Nanobody substitutions against a DNA methyltransferase

The target is a Neisseriaceae 6-O-methylguanine DNA methyltransferase, DNA binding domain protein; the sequence may be just one domain of it. The site spans helices and neighbouring loops.

Target sequence: MHPKNHHLAYEILSAVSEIPFGKVATYGQIARLIGRDKNARLVGSVLRHAADYGNYPCHRVVNAAGRLVPGWAAQADLLRDEGVELKDETHICLKRYQWDC

Starting binder, a 120-residue nanobody (VHH): QVQLVESGGGMVQPGGSLRLSCAASGFTVSNYEMSWVRRAPGKGPEWVSDISDGSGLIWYADSVKGRFTISRDNAKNTLYLQMNSLKPEDTALYYCARESDYGYGDYLHWGQGTQVTVSS

Here is the predicted structure of the unmutated complex.
Amino acid sequence: MHPKNHHLAYEILSAVSEIPFGKVATYGQIARLIGRDKNARLVGSVLRHAADYGNYPCHRVVNAAGRLVPGWAAQADLLRDEGVELKDETHICLKRYQWDC
Amino acid sequence: QVQLVESGGGMVQPGGSLRLSCAASGFTVSNYEMSWVRRAPGKGPEWVSDISDGSGLIWYADSVKGRFTISRDNAKNTLYLQMNSLKPEDTALYYCARESDYGYGDYLHWGQGTQVTVSS
Repeated sequence: MHPKNHHLAYEILSAVSEIPFGKVATYGQIARLIGRDKNARLVGSVLRHAADYGNYPCHRVVNAAGRLVPGWAAQADLLRDEGVELKDETHICLKRYQWDC
Repeated sequence: QVQLVESGGGMVQPGGSLRLSCAASGFTVSNYEMSWVRRAPGKGPEWVSDISDGSGLIWYADSVKGRFTISRDNAKNTLYLQMNSLKPEDTALYYCARESDYGYGDYLHWGQGTQVTVSS
């Protein structure tokens, strides 16, 4: 097995680990931070498999509209535990909570 | 119109091999994360493998690592699953799926599936 891209997965997850407690980032924001502006979907793919690499604060990543991951019920509770208020059942307010980096 | 058509299933003995194909139309396979998912009789869907949107990342469920290989042929717009060392536990209806454009969790498009039966 020669997974040349394990470095890329760890690079993405390292960027995710830098999101401050109580803040969020978008998939596109993470992609831009690692120099891969066109690869927001890759960020999502890596986050879905993050357990293969370790324990990472994936709950702090939302889409460009502030939408939480569908089907991940625990994400909302994890964000609330950090003081992040949901705008509705599935969204947070990016203007208020997005990491300014 | 997005369509996914799986083929290549069949009946094989334990230890045998099959290659599944998923012919895609209405979109370019290499632009999306693509997946194989299987459903054994009386069970819910079990994820098998993902291939990234051209970035070279591939993931497998632990139950199939070392035995199954996901790949795609961009010229044919087709996703493949090479299945070797098949076991009775691999018996299932196999689907290919394209990930939703809006987030991760739900597949937006599924094929009708192709049956794999591993039996002595």

Numbering is sequential along each chain and follows no antibody scheme. Every structure and effect on binding here is computed rather than measured. The starting nanobody is the first working design, and it has no reliable modelled pose from which to read contacts.

Design 1. Is D53P + S55T + W59L, all in the binder's CDR2 loop, likely to hurt the interaction? Result: Yes, predicted binding weakens. The pose remains uncertain, so no contact explains the loss.

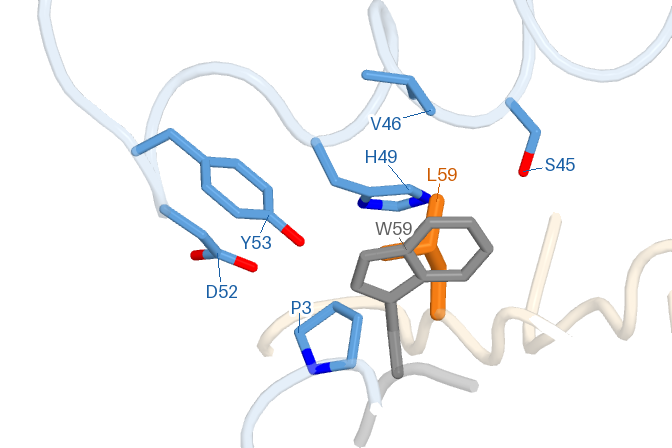
W59L, with the old side chain in gray, the new one in orange, and target residues including Ser45, Val46, His49 and Tyr53 in blue. Dashes in these pictures mark polar contacts in a single prediction; a bond that most other predictions lack is treated as absent in the text.

Design 2. True or false: Y104M, in CDR3, would boost affinity? Result: False; predicted affinity stays about level, and the working design stands. Binder Met104 only grazes target Arg67, probably too lightly to matter.

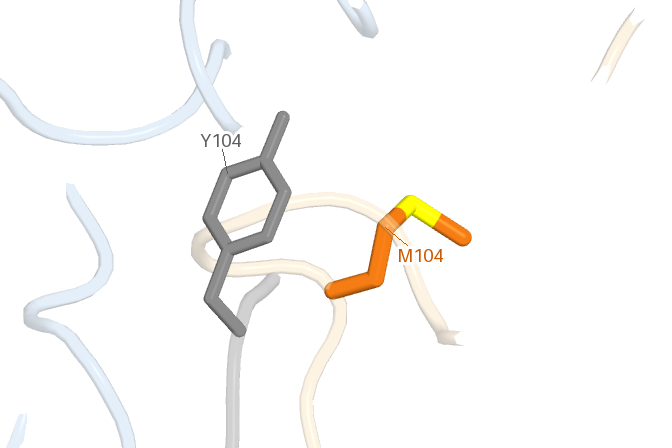
Y104M, with no target residue near enough to draw.

Design 3. Should W59R + D101E + Y104F, spanning CDR2 and CDR3, bind worse than the working design? Result: Yes, it is predicted to. Neither version has a dependable pose, leaving the cause open.

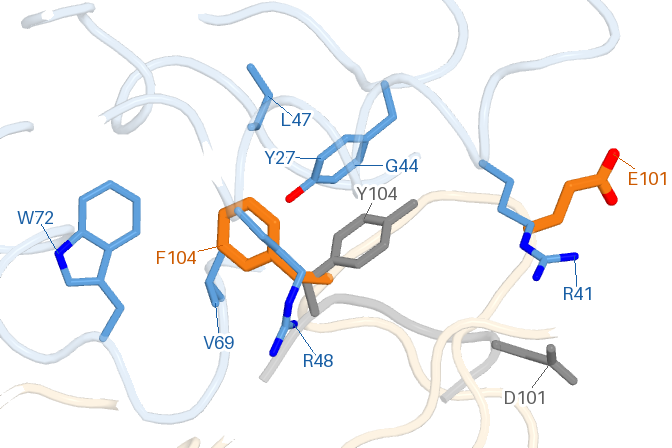
D101E + Y104F, with target Tyr27, Arg41, Arg48 and Val69.

Design 4. Does Y32D + L57S + I58T, which makes CDR1 and CDR2 more polar, hold the target more tightly? Result: Seemingly not; its modelled grip loosens. Again there are no trustworthy contacts to interpret.

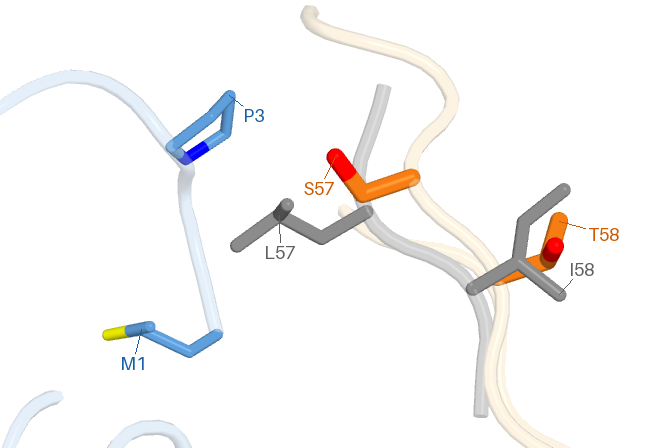
L57S + I58T, with target Met1 and Pro3.

Design 5. Does S55P, in CDR2, strengthen binding? Result: Yes, predicted binding improves greatly, and this becomes the working design. A defined pose emerges, with binder Pro55 against target Leu8 and Leu42. Proline's nonpolar ring suits these helical leucines, and its restricted backbone may also steady the loop.

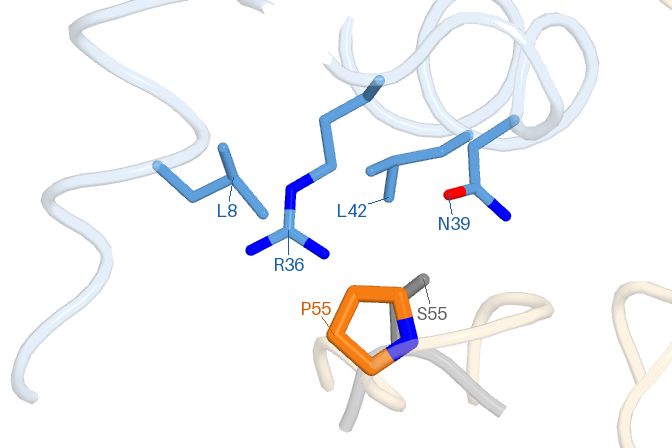
S55P, with target Leu8, Arg36, Asn39 and Leu42.

Design 6. Binder Leu57, in CDR2, rests against target Ala9 and Leu42. Is L57N likely to hurt the interaction? Result: Yes, predicted binding falls sharply. The pose becomes uncertain. Asparagine is close to leucine in size, so the likely problem is a polar amide facing a hydrophobic patch.

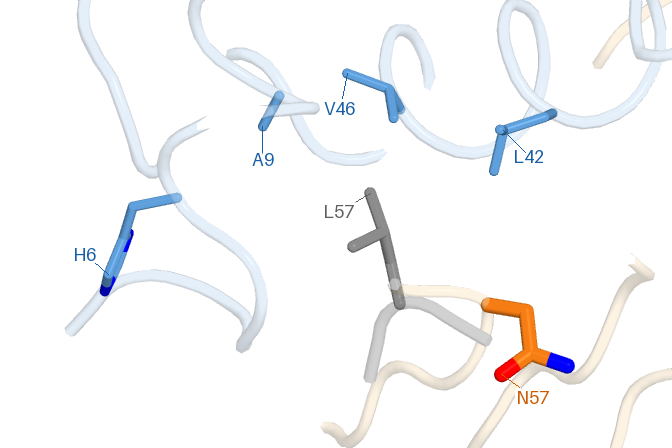
L57N, with target His6, Ala9, Leu42 and Val46.

Design 7. Binder Tyr32 leans on target Arg41, binder Leu57 on target Ala9 and Leu42, and binder Tyr102 on target Tyr27, Ala40 and Arg41. True or false: Y32E + L57F + Y102M, one substitution per CDR, would boost affinity? Result: False; computed affinity drops steeply. No reliable pose remains. Phenylalanine may be too bulky at position 57, but losing either tyrosine could also contribute.

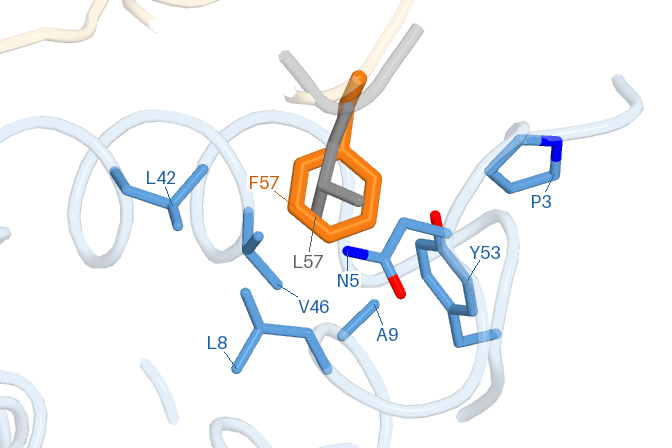
L57F, with target Asn5, Leu8, Ala9 and Leu42.

Design 8. In the binder's CDR1, Asn31 brushes target Arg41, while Glu33 hydrogen-bonds to target Ser45 and forms a salt bridge with target Arg48. Should N31D + E33L bind worse than the working design? Result: No, it is predicted to bind better, and both substitutions are carried forward. Binder Asp31 makes a backbone hydrogen bond with target Arg41, and binder Leu33 packs against target Ser45. An acid near the arginine may help, and packing may offset the lost salt bridge, but the two effects cannot be separated.

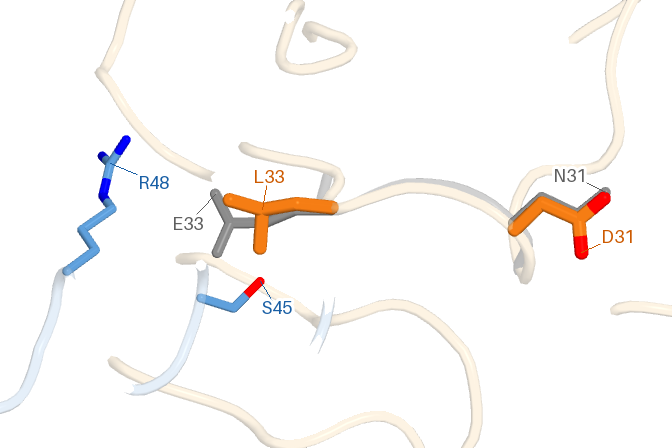
N31D + E33L, with target Ser45 and Arg48.

Design 9. Binder Leu57 now lies against target Asn5 and Leu42, while its neighbour Ile58 makes no lasting contact. Does L57S + I58T hold the target more tightly? Result: Seemingly not; its predicted grip is far looser. The nanobody can no longer be placed reliably, plausibly because small, polar serine cannot cover target Leu42.

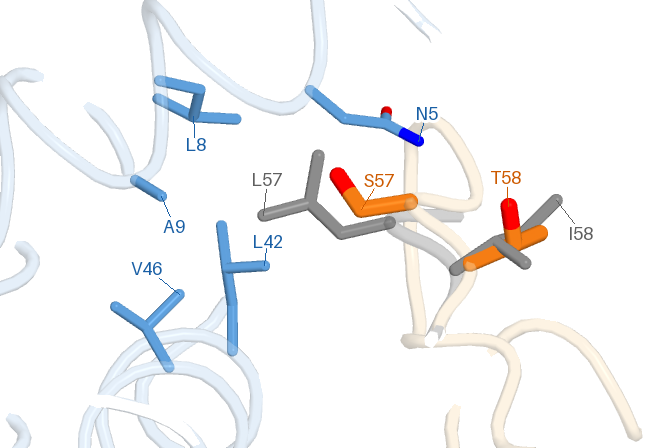
L57S + I58T, with target Asn5, Leu8, Ala9 and Leu42.

Design 10. Binder Asp50, in CDR2, forms a salt bridge with target Arg48 and a hydrogen bond with target His49; Gly103, in CDR3, has no consistent partner. Does D50S + G103L strengthen binding? Result: No, modelled binding gets much weaker. Binder Ser50 only skims target His49, although binder Leu103 reaches target Tyr27 and Asn63. The lost charge pair is a likely cause, though replacing flexible glycine could also strain CDR3.

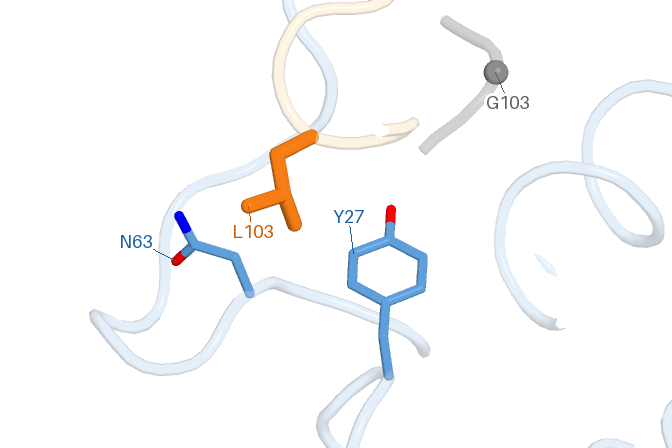
G103L, with target Tyr27 and Asn63.

Design 11. Binder Tyr104 hydrogen-bonds to target Tyr27 and sits against target Val69. Is Y104P likely to hurt the interaction? Result: No, predicted binding stays about the same, and the working design is unchanged. Binder Pro104 lightly touches target Arg48, Val69 and Pro70, and binder Asp31 loses its bond to target Arg41. Neither that bond nor the tyrosine's contacts seem essential.

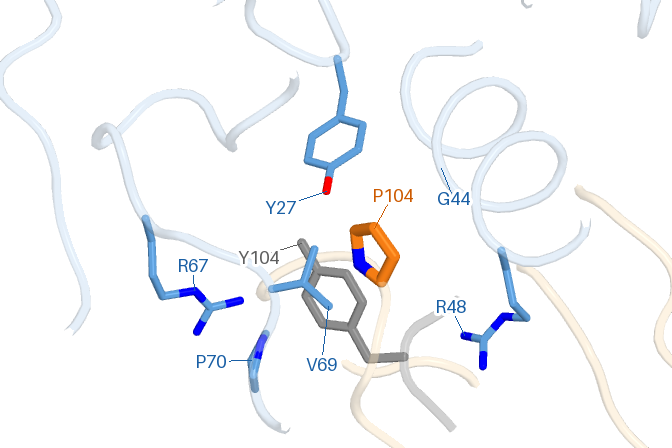
Y104P, with target Tyr27, Arg48, Val69 and Pro70.

Design 12. Binder Asp31 has its backbone hydrogen bond with target Arg41, and binder Ile58 has no regular contact. True or false: D31Q + I58D would boost affinity? Result: False; predicted affinity goes down. Binder Gln31 just reaches target Arg41, and binder Asp58 finds no stable partner. Binder Leu33 gains packing against target Arg48, but binder Leu57 leaves target Leu42. That departure may matter more than the hydrogen bond, which design 11 loses without evident cost.

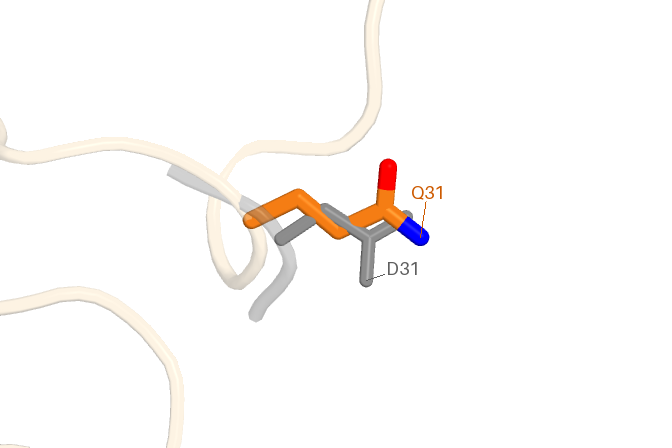
D31Q, with no target residue near enough to draw.

Design 13. Binder Ile58 makes no steady contact with the target. Should I58T alone bind worse than the working design? Result: No, it is expected to bind about equally, and it is not adopted. Binder Thr58 merely grazes target Asn5. This tolerance points to L57S as the main source of the loss in design 9.

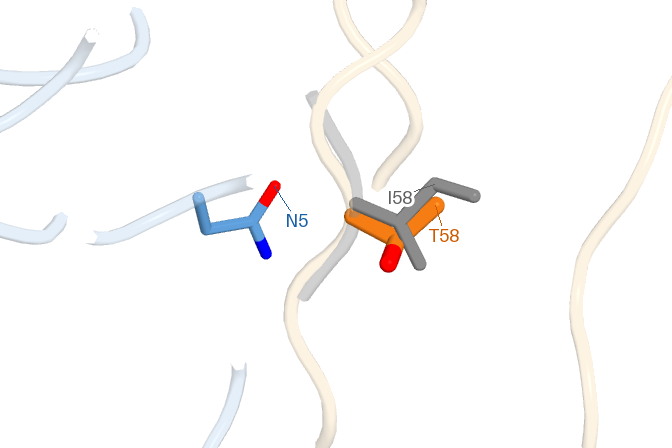
I58T, with target Asn5.

Design 14. Binder Asp50 engages target Arg48 and His49, and binder Tyr104 engages target Tyr27 and Val69. Does D50S + Y104V hold the target more tightly? Result: Seemingly not; its computed grip loosens greatly. No dependable pose survives. Since position 104 tolerates proline, suspicion falls on D50S, shared with design 10, although it is not tested alone.

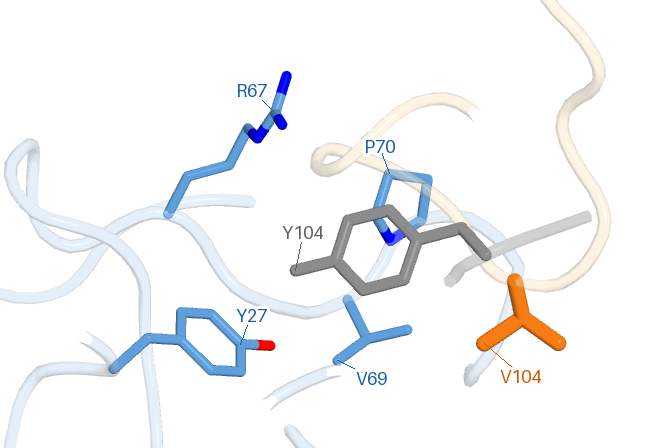
Y104V, with target Tyr27, Arg67, Val69 and Pro70.

Design 15. Binder Trp59 covers target Ser45, Val46 and His49 and hydrogen-bonds to target Tyr53; its CDR2 neighbours Gly56 and Ile58 lack persistent contacts. Does G56T + I58H + W59T strengthen binding? Result: No, predicted binding is far weaker. The pose is no longer clear. Threonine probably cannot replace the broad indole ring, though losing glycine may also distort the loop.

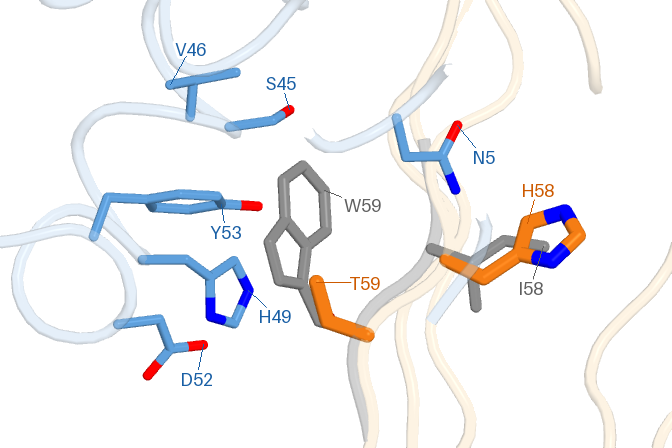
I58H + W59T, with target Ser45, Val46, His49 and Tyr53.

Design 16. Binder Tyr32 rests on target Arg41, binder Asp50 pairs with target Arg48 and His49, and binder Tyr102 lies across target Tyr27, Ala40, Arg41 and Asn63. Is Y32W + D50Q + Y102Q likely to hurt the interaction? Result: Yes, modelled binding weakens. Binder Trp32 preserves the packing, and binder Gln50 keeps the hydrogen bond but not the salt bridge. Binder Gln102 makes only glancing contacts. Elsewhere, binder Leu33 and Ser100 gain contacts with target Arg48, while binder Asp53 loses a hydrogen bond to target Asn39. The missing charge at position 50 is again a plausible contributor.

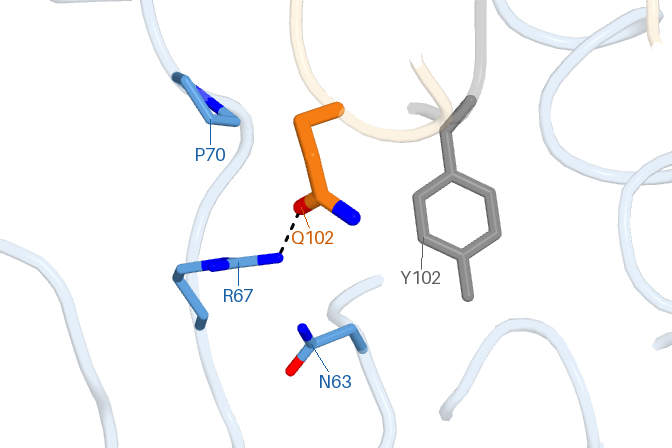
Y102Q, with target Asn63, Arg67 and Pro70.

Design 17. Binder Ile58 has no fixed partner, while binder Tyr102 contacts target Tyr27, Ala40, Arg41 and Asn63. True or false: I58S + Y102I would boost affinity? Result: False; predicted affinity stays roughly level, and the working design stands. Binder Ile102 retains target Tyr27, Ala40 and Arg41, suggesting that this packing needs no aromatic ring. Binder Asp31 again loses its hydrogen bond.

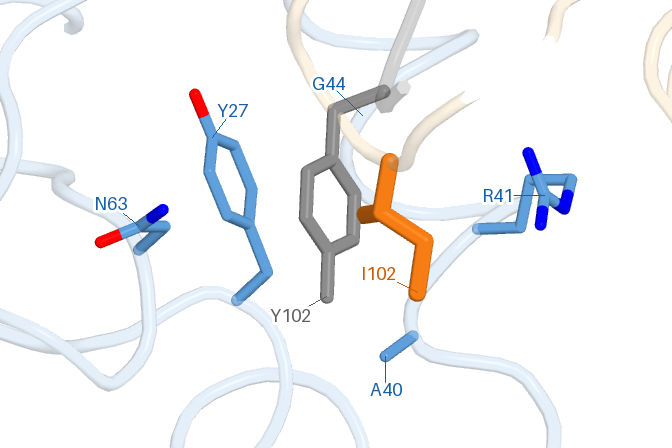
Y102I, with target Tyr27, Ala40, Arg41 and Asn63.

Design 18. In CDR3, binder Tyr102 meets target Tyr27, Ala40, Arg41 and Asn63, binder Tyr104 meets target Tyr27 and Val69, and binder Leu108 has no lasting contact. Should Y102E + Y104P + L108D bind worse than the working design? Result: No, it is predicted to bind better and becomes the working design. Binder Glu102 forms a salt bridge and a backbone hydrogen bond with target Arg67, and binder Pro104 settles against target Tyr27 and Gly44. Binder Asp108 has no steady partner. Target Arg41 gains a salt bridge with binder Glu99 and a backbone hydrogen bond with binder Ser100, while binder Leu33 packs against target Arg48. A more acidic loop probably suits these arginines, but no single substitution can take the credit, and Y104P alone is neutral.

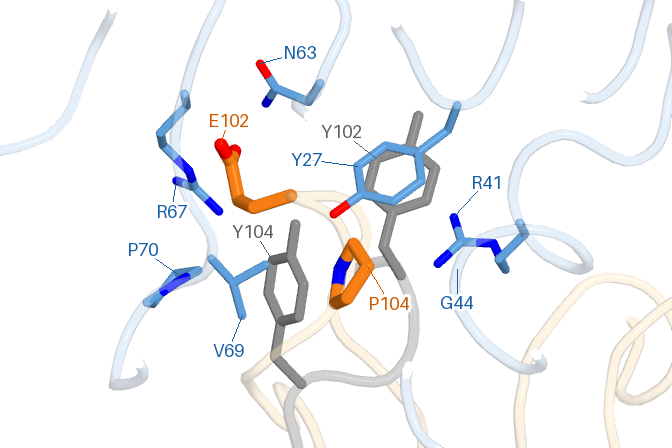
Y102E + Y104P, with target Tyr27, Arg41, Gly44 and Arg67.

Design 18 is the best overall, carrying N31D + E33L + S55P + Y102E + Y104P + L108D. Its interface is confidently modelled, and it is predicted to bind far better than the starting nanobody.

Final sequence: QVQLVESGGGMVQPGGSLRLSCAASGFTVSDYLMSWVRRAPGKGPEWVSDISDGPGLIWYADSVKGRFTISRDNAKNTLYLQMNSLKPEDTALYYCARESDEGPGDYDHWGQGTQVTVSS

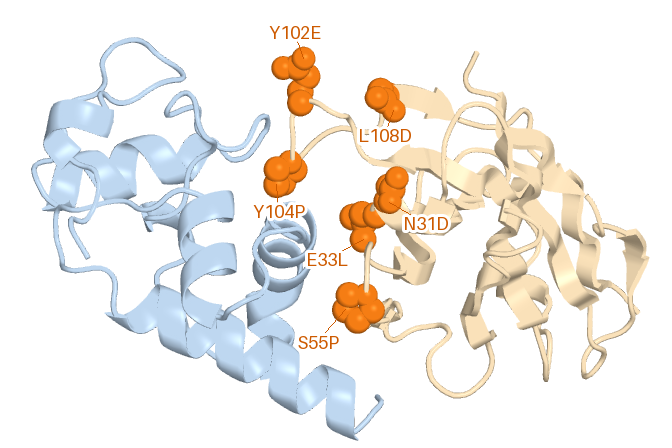
The whole final complex, with the target pale blue, the binder pale orange, and side chains that differ from the start as orange spheres.

The predictions favor a nonpolar CDR2 anchor. Binder Pro55 and Leu57 cover target Leu8 and Leu42, and these two positions have the clearest support from single substitutions. Beside them, the large aromatic binder Trp59 covers target Ser45, Val46 and His49, with framework Trp47 also against that histidine.

Around this anchor, they favor acids facing the target's arginines: binder Asp50 for Arg48, binder Glu99 and Asp101 for Arg41, and binder Glu102 for Arg67. Binder Asp31, Tyr32 and Asp53 also gather around target Arg41, and binder Leu33 and Tyr107 around target Arg48. Binder positions 58, 102 and 104 accept some variety.

The predictions argue most directly against a polar side chain at binder position 57. On the weaker evidence of combined substitutions, they also disfavor phenylalanine there, neutralizing binder Asp50, and replacing binder Trp59.